Q: The target is a genetic competence transcription factor from Acholeplasma: MINYIKNDFDGGMTYPNKELIERSALGVIKKLCMRNLFTLEGYLKATKKTFNLGYKVPIYINDHHIFIYTKALKDYDNIFINYTEIKEVKSNKFGIEITFNNLEKIEVKLSIKNYKRLVMTIFSLYKYKESLVWMHFHQLSLDIVHHTHVIIIDEKTINNKGV

The starting minibinder is: MAEVKNRIYQLSAQIYNKFVDKLSQEHVDKLLNFLMNNLTFEAMEEILKEFKQVMKPKDYKKFEALMNELREAMEKLEELIAAQ

The predicted pose of the binder on its target:
Amino acid sequence: MINYIKNDFDGGMTYPNKELIERSALGVIKKLCMRNLFTLEGYLKATKKTFNLGYKVPIYINDHHIFIYTKALKDYDNIFINYTEIKEVKSNKFGIEITFNNLEKIEVKLSIKNYKRLVMTIFSLYKYKESLVWMHFHQLSLDIVHHTHVIIIDEKTINNKGV
Amino acid sequence: MAEVKNRIYQLSAQIYNKFVDKLSQEHVDKLLNFLMNNLTFEAMEEILKEFKQVMKPKDYKKFEALMNELREAMEKLEELIAAQ
Repeated sequence: MINYIKNDFDGGMTYPNKELIERSALGVIKKLCMRNLFTLEGYLKATKKTFNLGYKVPIYINDHHIFIYTKALKDYDNIFINYTEIKEVKSNKFGIEITFNNLEKIEVKLSIKNYKRLVMTIFSLYKYKESLVWMHFHQLSLDIVHHTHVIIIDEKTINNKGV
Repeated sequence: MAEVKNRIYQLSAQIYNKFVDKLSQEHVDKLLNFLMNNLTFEAMEEILKEFKQVMKPKDYKKFEALMNELREAMEKLEELIAAQ
């Protein structure tokens, strides 16, 4: 289970359990991509071109590992956050507070508007993948649409992650 | 049919990402609901009419162009469904 990936004193690692450790958080992401038979660079090039997007394109590794991130990919302070493990999101004056399915919480400097932007991109990536006919049988047993509801506290509650 | 659906979802991501910073939070939420939950011709025309009144003319022109591409893809999808 991976809630997020960030750099720490001794390198980049997965949280909460430090199941993967590399020289950087980006290194952990690249390793996960390779384990899923693609390169991060190739994925980003193809996805940006196909969707004509430039803003922090989510890294869709598989249906259990979909990462959004808060800063440039190589920024030491960047955090990769696994959308599939998010239970709820609350807006506050400094950004958003994310609660994961295991009730762990982190606070990040990401506006609720930009969080919704990333979620819309994930939805479009999911629907694009779903529309590929030859992949349909491989997805019949996957529980892709059981993402938790997203609750946003700024007097408006979004109660569905949509994926 | 898969090519038309792919085009619809490509356009949906492009539209939202390009214009989220050009709209108030109220209108961003309306656009999100349209693209994710209520992708109909009627909802599209309501969005176009309302956003014309609140967007800067240059931004609206670009927005309308992409929405027209989305309409064309939606029309093609309906045509393919009707031919089945």

A: All structures and outcomes here are computed, not measured, and real binding may differ.

Q: What does methionine in place of binder Tyr16 do? This first-helix tyrosine lies against target Arg117 and Met120.

A: The design is predicted to bind much more tightly and becomes the reference. Methionine keeps both contacts. Binder Val28 now reaches target Lys113 and Lys116, and binder Met36 reaches target Val119, though binder Asp21 loses its salt bridge to Arg117. A flexible, nonpolar side chain may let the second helix settle closer.

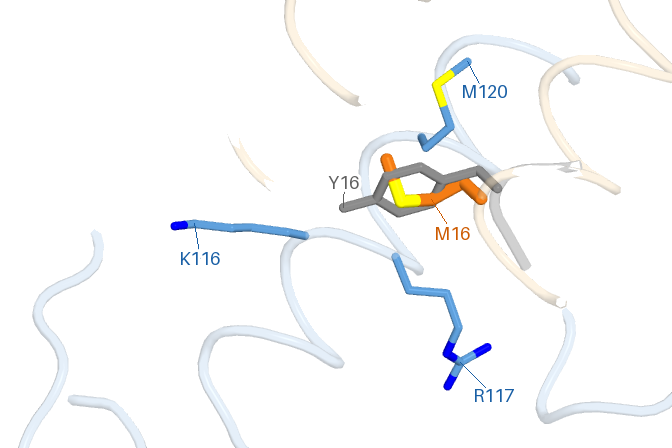
Methionine (orange) in place of Tyr16 (gray), with target Lys116, Arg117 and Met120 (blue). Each close-up shows one of several predicted models, with close polar atoms joined by dashes; the text follows the consensus of the predictions, so the two can differ.

Q: What about isoleucine in place of Gln10, histidine in place of Ala13, tyrosine in place of Ser24 and tyrosine in place of Asp29, together?

A: Gln10 touches target Thr50, Phe51 and Tyr128, Asp29 pairs with target Lys116, and the other two only graze the target. The combination is far inferior by the score, so the reference stays. No reliable binding arrangement emerges, and no single mutation can take the blame.

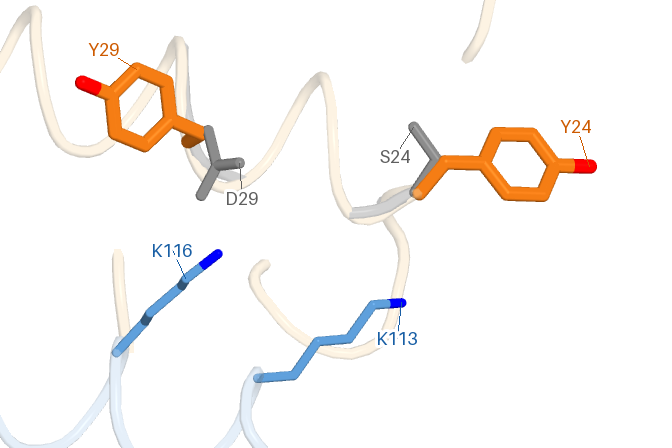
Tyrosines in place of Asp29 and Ser24, overlaid on the reference pose, with target Lys113 and Lys116.

Q: And tryptophan in place of Val28, which meets target Lys113 and Lys116 from the second helix?

A: The calculation strongly disfavors it. The binder cannot be placed with confidence, perhaps because the bulky indole does not fit where valine does.

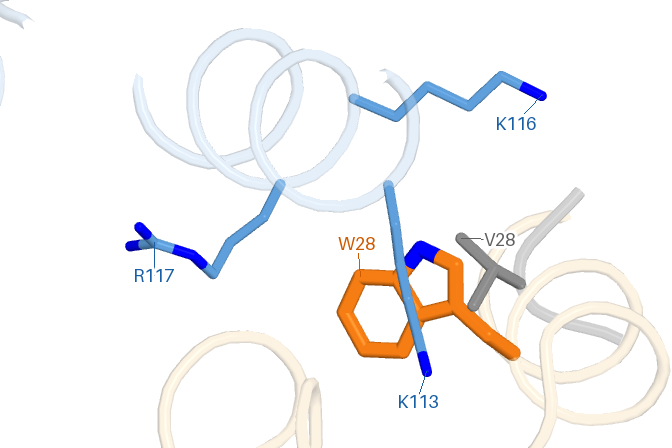
Tryptophan in place of Val28, with target Lys113, Lys116 and Arg117.

Q: Next door, what about leucine in place of Asp29, the salt-bridge partner of target Lys116?

A: Predicted affinity is much lower, and the complex is again uncertain. Leucine cannot complement the lysine's charge. Both designs lacking this aspartate fare badly, suggesting that the pair anchors the second helix.

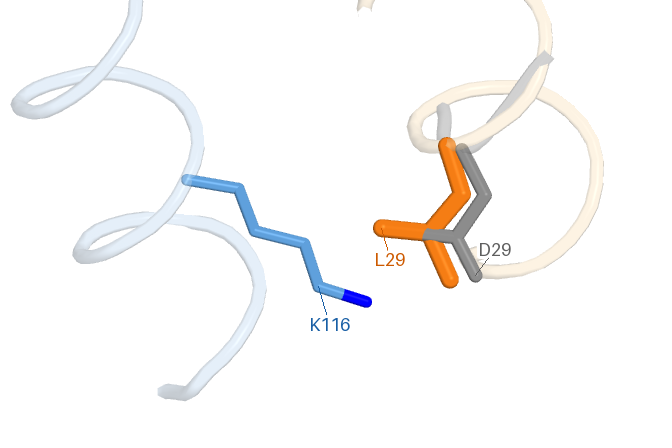
Leucine in place of Asp29, overlaid on the reference pose, with target Lys116.

Q: Binder Ser12, in the first helix, just brushes target Met120 and Ser124. How does tyrosine in place of Ser12 fare?

A: It is computed to be unfavorable. The ring rests on target Met120 and Phe123, and some contacts form elsewhere, but binder Tyr9, Met16 and Val28 lose packing. The added bulk may shift the binder at their expense.

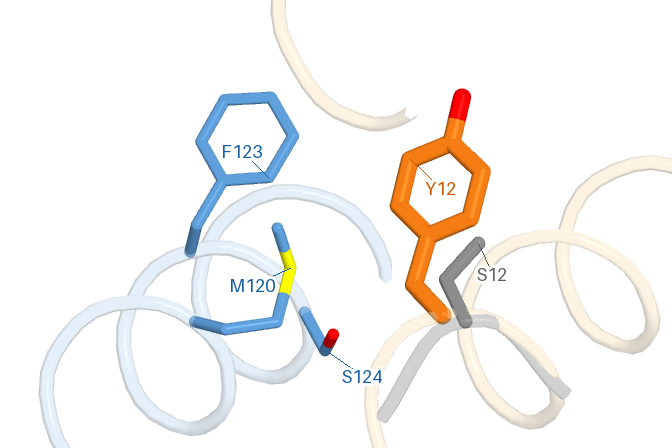
Tyrosine in place of Ser12, with target Met120, Phe123 and Ser124.

Q: What about serine in place of Ala2, which touches target Met135 from the start of that helix?

A: Predicted affinity is essentially unchanged, and alanine stays. Serine only skims target Ser131 and Met135, so this peripheral contact probably matters little.

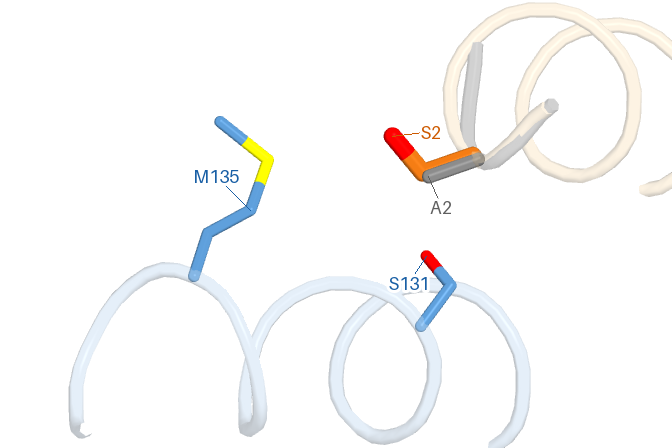
Serine in place of Ala2, with target Ser131 and Met135.

Q: And alanine in place of Phe41, a third-helix residue with no lasting target contact?

A: The two designs are about level by the score, and phenylalanine is retained. Alanine makes no lasting contact either, consistent with a position outside the interface.

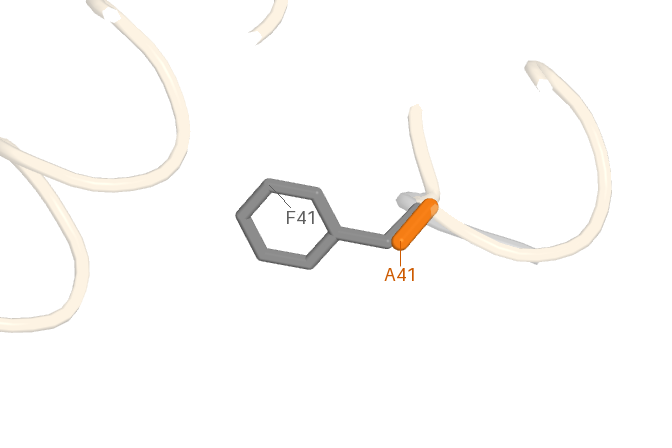
Alanine in place of Phe41, with no target residue near enough to draw.

Q: What happens with histidine in place of Val28, against target Lys113 and Lys116?

A: That design is predicted to bind far more weakly. Histidine keeps only Lys113, and although binder Val20 gains a backbone hydrogen bond there, binder Met16 loses target Arg117 and binder Met36 loses target Val119. Together with tryptophan, this suggests a spot suited to a compact, nonpolar side chain.

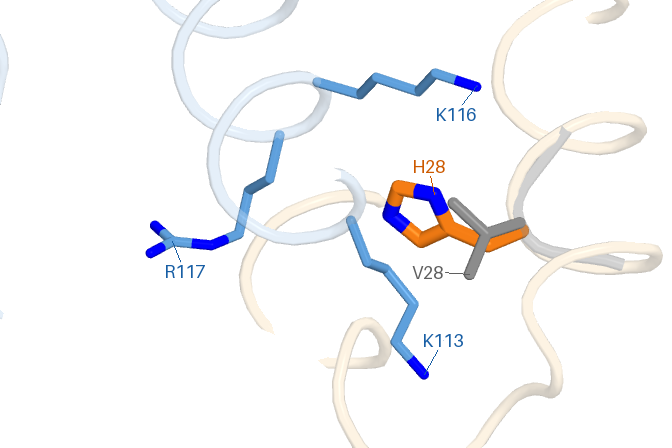
Histidine in place of Val28, the reference overlaid on the new pose, with target Lys113, Lys116 and Arg117.

Q: Binder Asn6, in the first helix, lies against target Tyr128 and hydrogen-bonds to target Ser131. What about glutamine in place of Asn6?

A: The calculation favors it, making this the reference. Glutamine has the same contacts, so they do not explain the gain, though its extra length might ease the hydrogen bond's geometry.

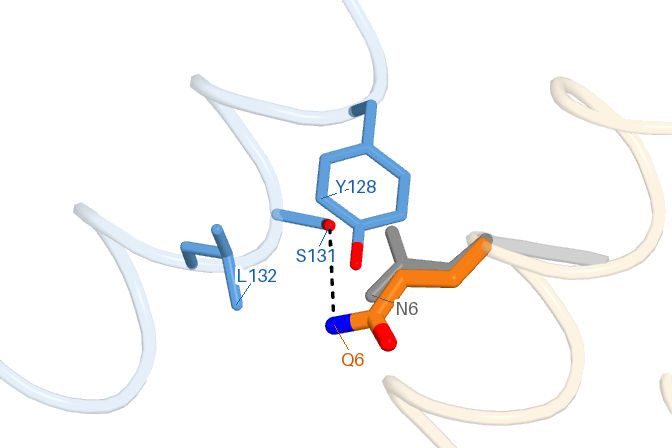
Glutamine in place of Asn6, with target Tyr128, Ser131 and Leu132.

Q: And arginine in place of Met16, which rests on target Arg117 and Met120?

A: It is computed to be highly unfavorable. No dependable complex emerges, plausibly because it puts a positive charge beside Arg117 and over nonpolar Met120.

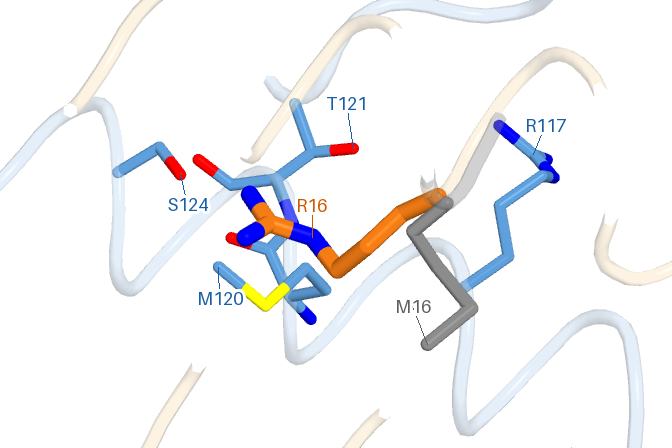
Arginine in place of Met16, overlaid on the reference pose, with target Arg117, Met120, Thr121 and Ser124.

Q: What about tyrosine in place of Asn17? This asparagine touches target Leu53 and hydrogen-bonds to target Arg117 and Thr121.

A: Predicted affinity is far lower. Tyrosine lies against Leu53 and Arg117 but loses those side-chain hydrogen bonds, which packing apparently cannot replace.

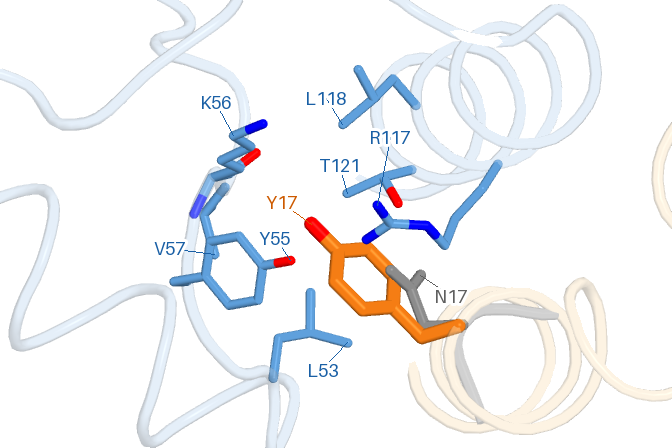
Tyrosine in place of Asn17, with target residues including Leu53, Arg117 and Thr121.

Q: Suppose the first helix takes isoleucine in place of Lys5, isoleucine in place of Gln10, arginine in place of Gln14 and phenylalanine in place of Met16?

A: Lys5 has no stable contact. Gln10 hydrogen-bonds to the target backbone at Thr50 and touches Phe51 and Tyr128, while Gln14 bonds to it at Phe51 and also touches Asn52. Met16 meets target Arg117 and Met120.

This design is superior by the score and becomes the reference. Ile5 reaches target Ser131, Ile10 covers target Thr50, Phe51 and Tyr128, and Arg14 bonds to the backbone of both Thr50 and Phe51. Phe16 adds target Lys116, which binder Val28 loses, and binder Asn17 gives up its side-chain bond to Arg117. Isoleucine may suit the aromatic patch while arginine takes over the backbone bonding, but no mutation can be credited alone.

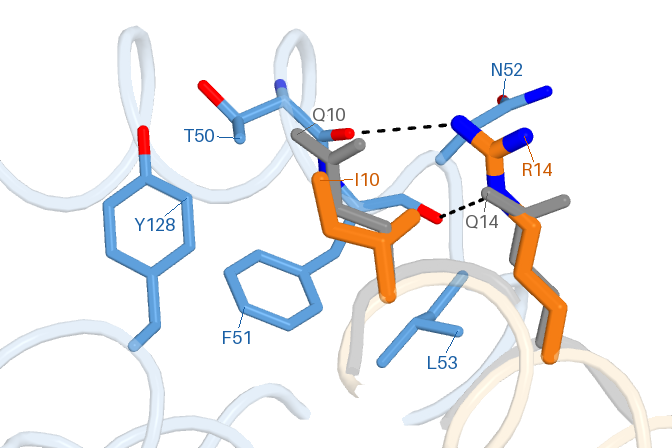
Arginine in place of Gln14 and isoleucine in place of Gln10, with target residues including Thr50, Phe51 and Tyr128.

Q: How about tryptophan in place of Ile10, on that patch of target Thr50, Phe51 and Tyr128?

A: The design is predicted to bind much more weakly. Tryptophan touches only Phe51, binder Ala13 loses that residue, and binder Arg14 loses its bonds to the target backbone. The large ring probably wedges the surfaces apart.

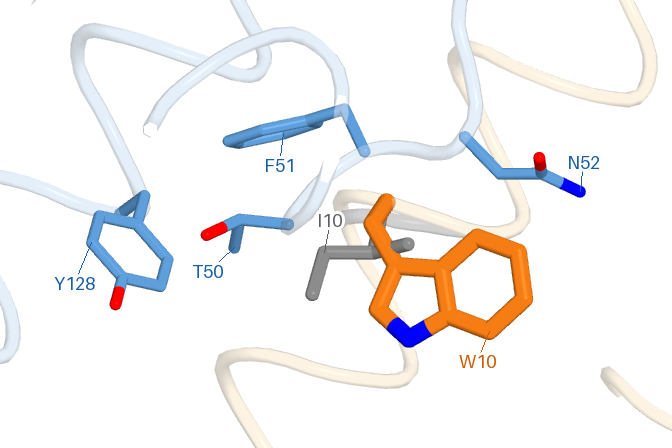
Tryptophan in place of Ile10, with target Thr50, Phe51, Asn52 and Tyr128.

Q: And isoleucine in place of Leu35, which meets target Met120 from the second helix?

A: It is inferior by the score. Isoleucine still touches Met120, but binder Met36 no longer does, and binder Leu32 loses target Lys116. Branching nearer the backbone may disturb these neighbors.

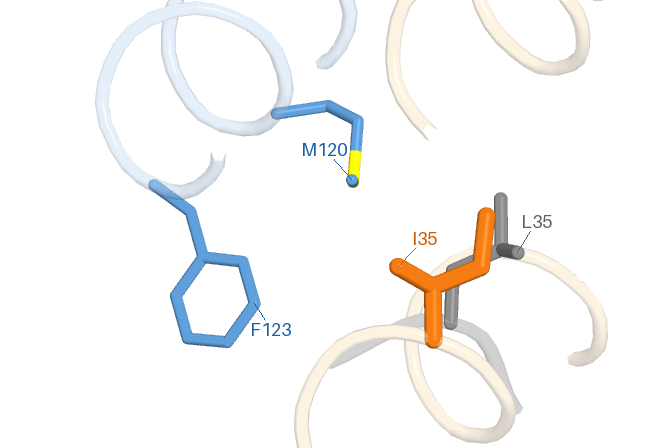
Isoleucine in place of Leu35, with target Met120 and Phe123.

Q: In the binder's loop, what about tryptophan in place of Val20, which sits against target Lys113 and Arg117?

A: The calculation disfavors it. Tryptophan keeps both and adds target Asn114. However, binder Asp21 loses the salt bridge it has regained with Arg117, binder Asn17 bonds to that arginine by side chain instead of backbone, and binder Ala2 leaves target Met135. The ring may displace the binder.

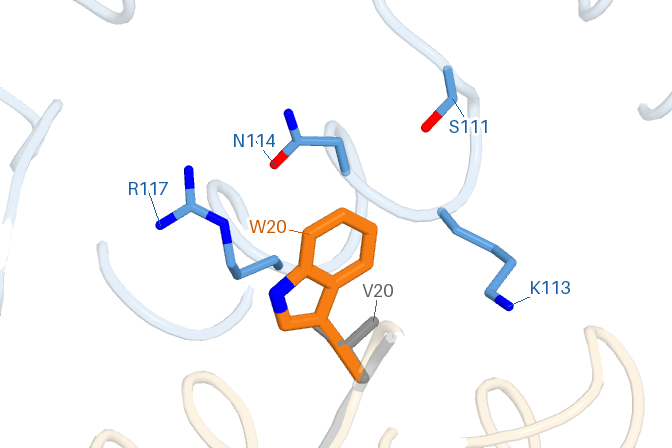
Tryptophan in place of Val20, the reference overlaid on the new pose, with target Ser111, Lys113, Asn114 and Arg117.

Q: And valine in place of Gln25, a second-helix residue in faint contact with target Ile112, Lys113 and Lys116?

A: Predicted affinity is lower. Valine settles against Lys113 and nothing is lost elsewhere, so the contacts leave this unexplained.

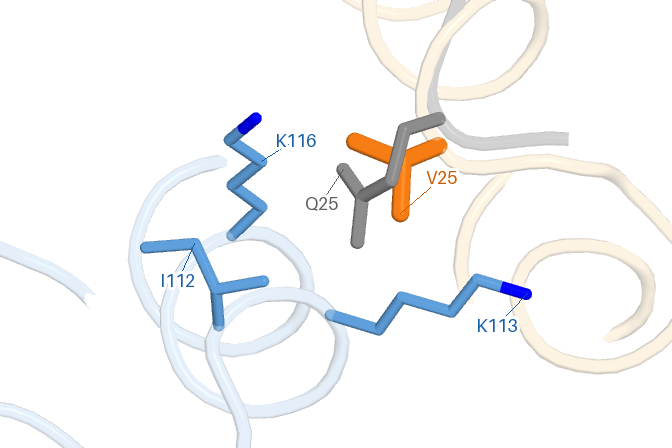
Valine in place of Gln25, with target Ile112, Lys113 and Lys116.

Q: Which design comes out best overall?

A: The one carrying Ile5, Gln6, Ile10, Arg14 and Phe16. It is predicted to bind far more tightly than the start, with a confidently modelled interface: MAEVIQRIYILSARIFNKFVDKLSQEHVDKLLNFLMNNLTFEAMEEILKEFKQVMKPKDYKKFEALMNELREAMEKLEELIAAQ

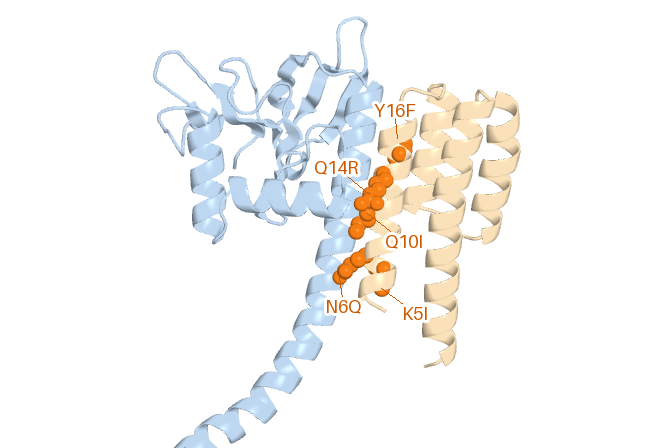
The final complex, with the target pale blue, the binder pale orange and side chains that differ from the start as orange spheres.

Q: What does this target want from a binder?

A: On the first helix, the predictions favor glutamine at 6 for target Tyr128 and Ser131, methionine or phenylalanine at 16 over target Met120, and asparagine at 17 for target Thr121. Isoleucines at 5 and 10 and a backbone-binding arginine at 14 are supported only as a set with Phe16.

In the loop and second helix, they favor compact valines at 20 and 28, aspartate at 29 facing target Lys116, and leucine at 35, which joins binder Leu32 and Met36 around target Met120. They disfavor bulky rings at 10, 12, 17, 20 and 28, positive charge at 16, valine at 25, isoleucine at 35 and loss of the acid at 29.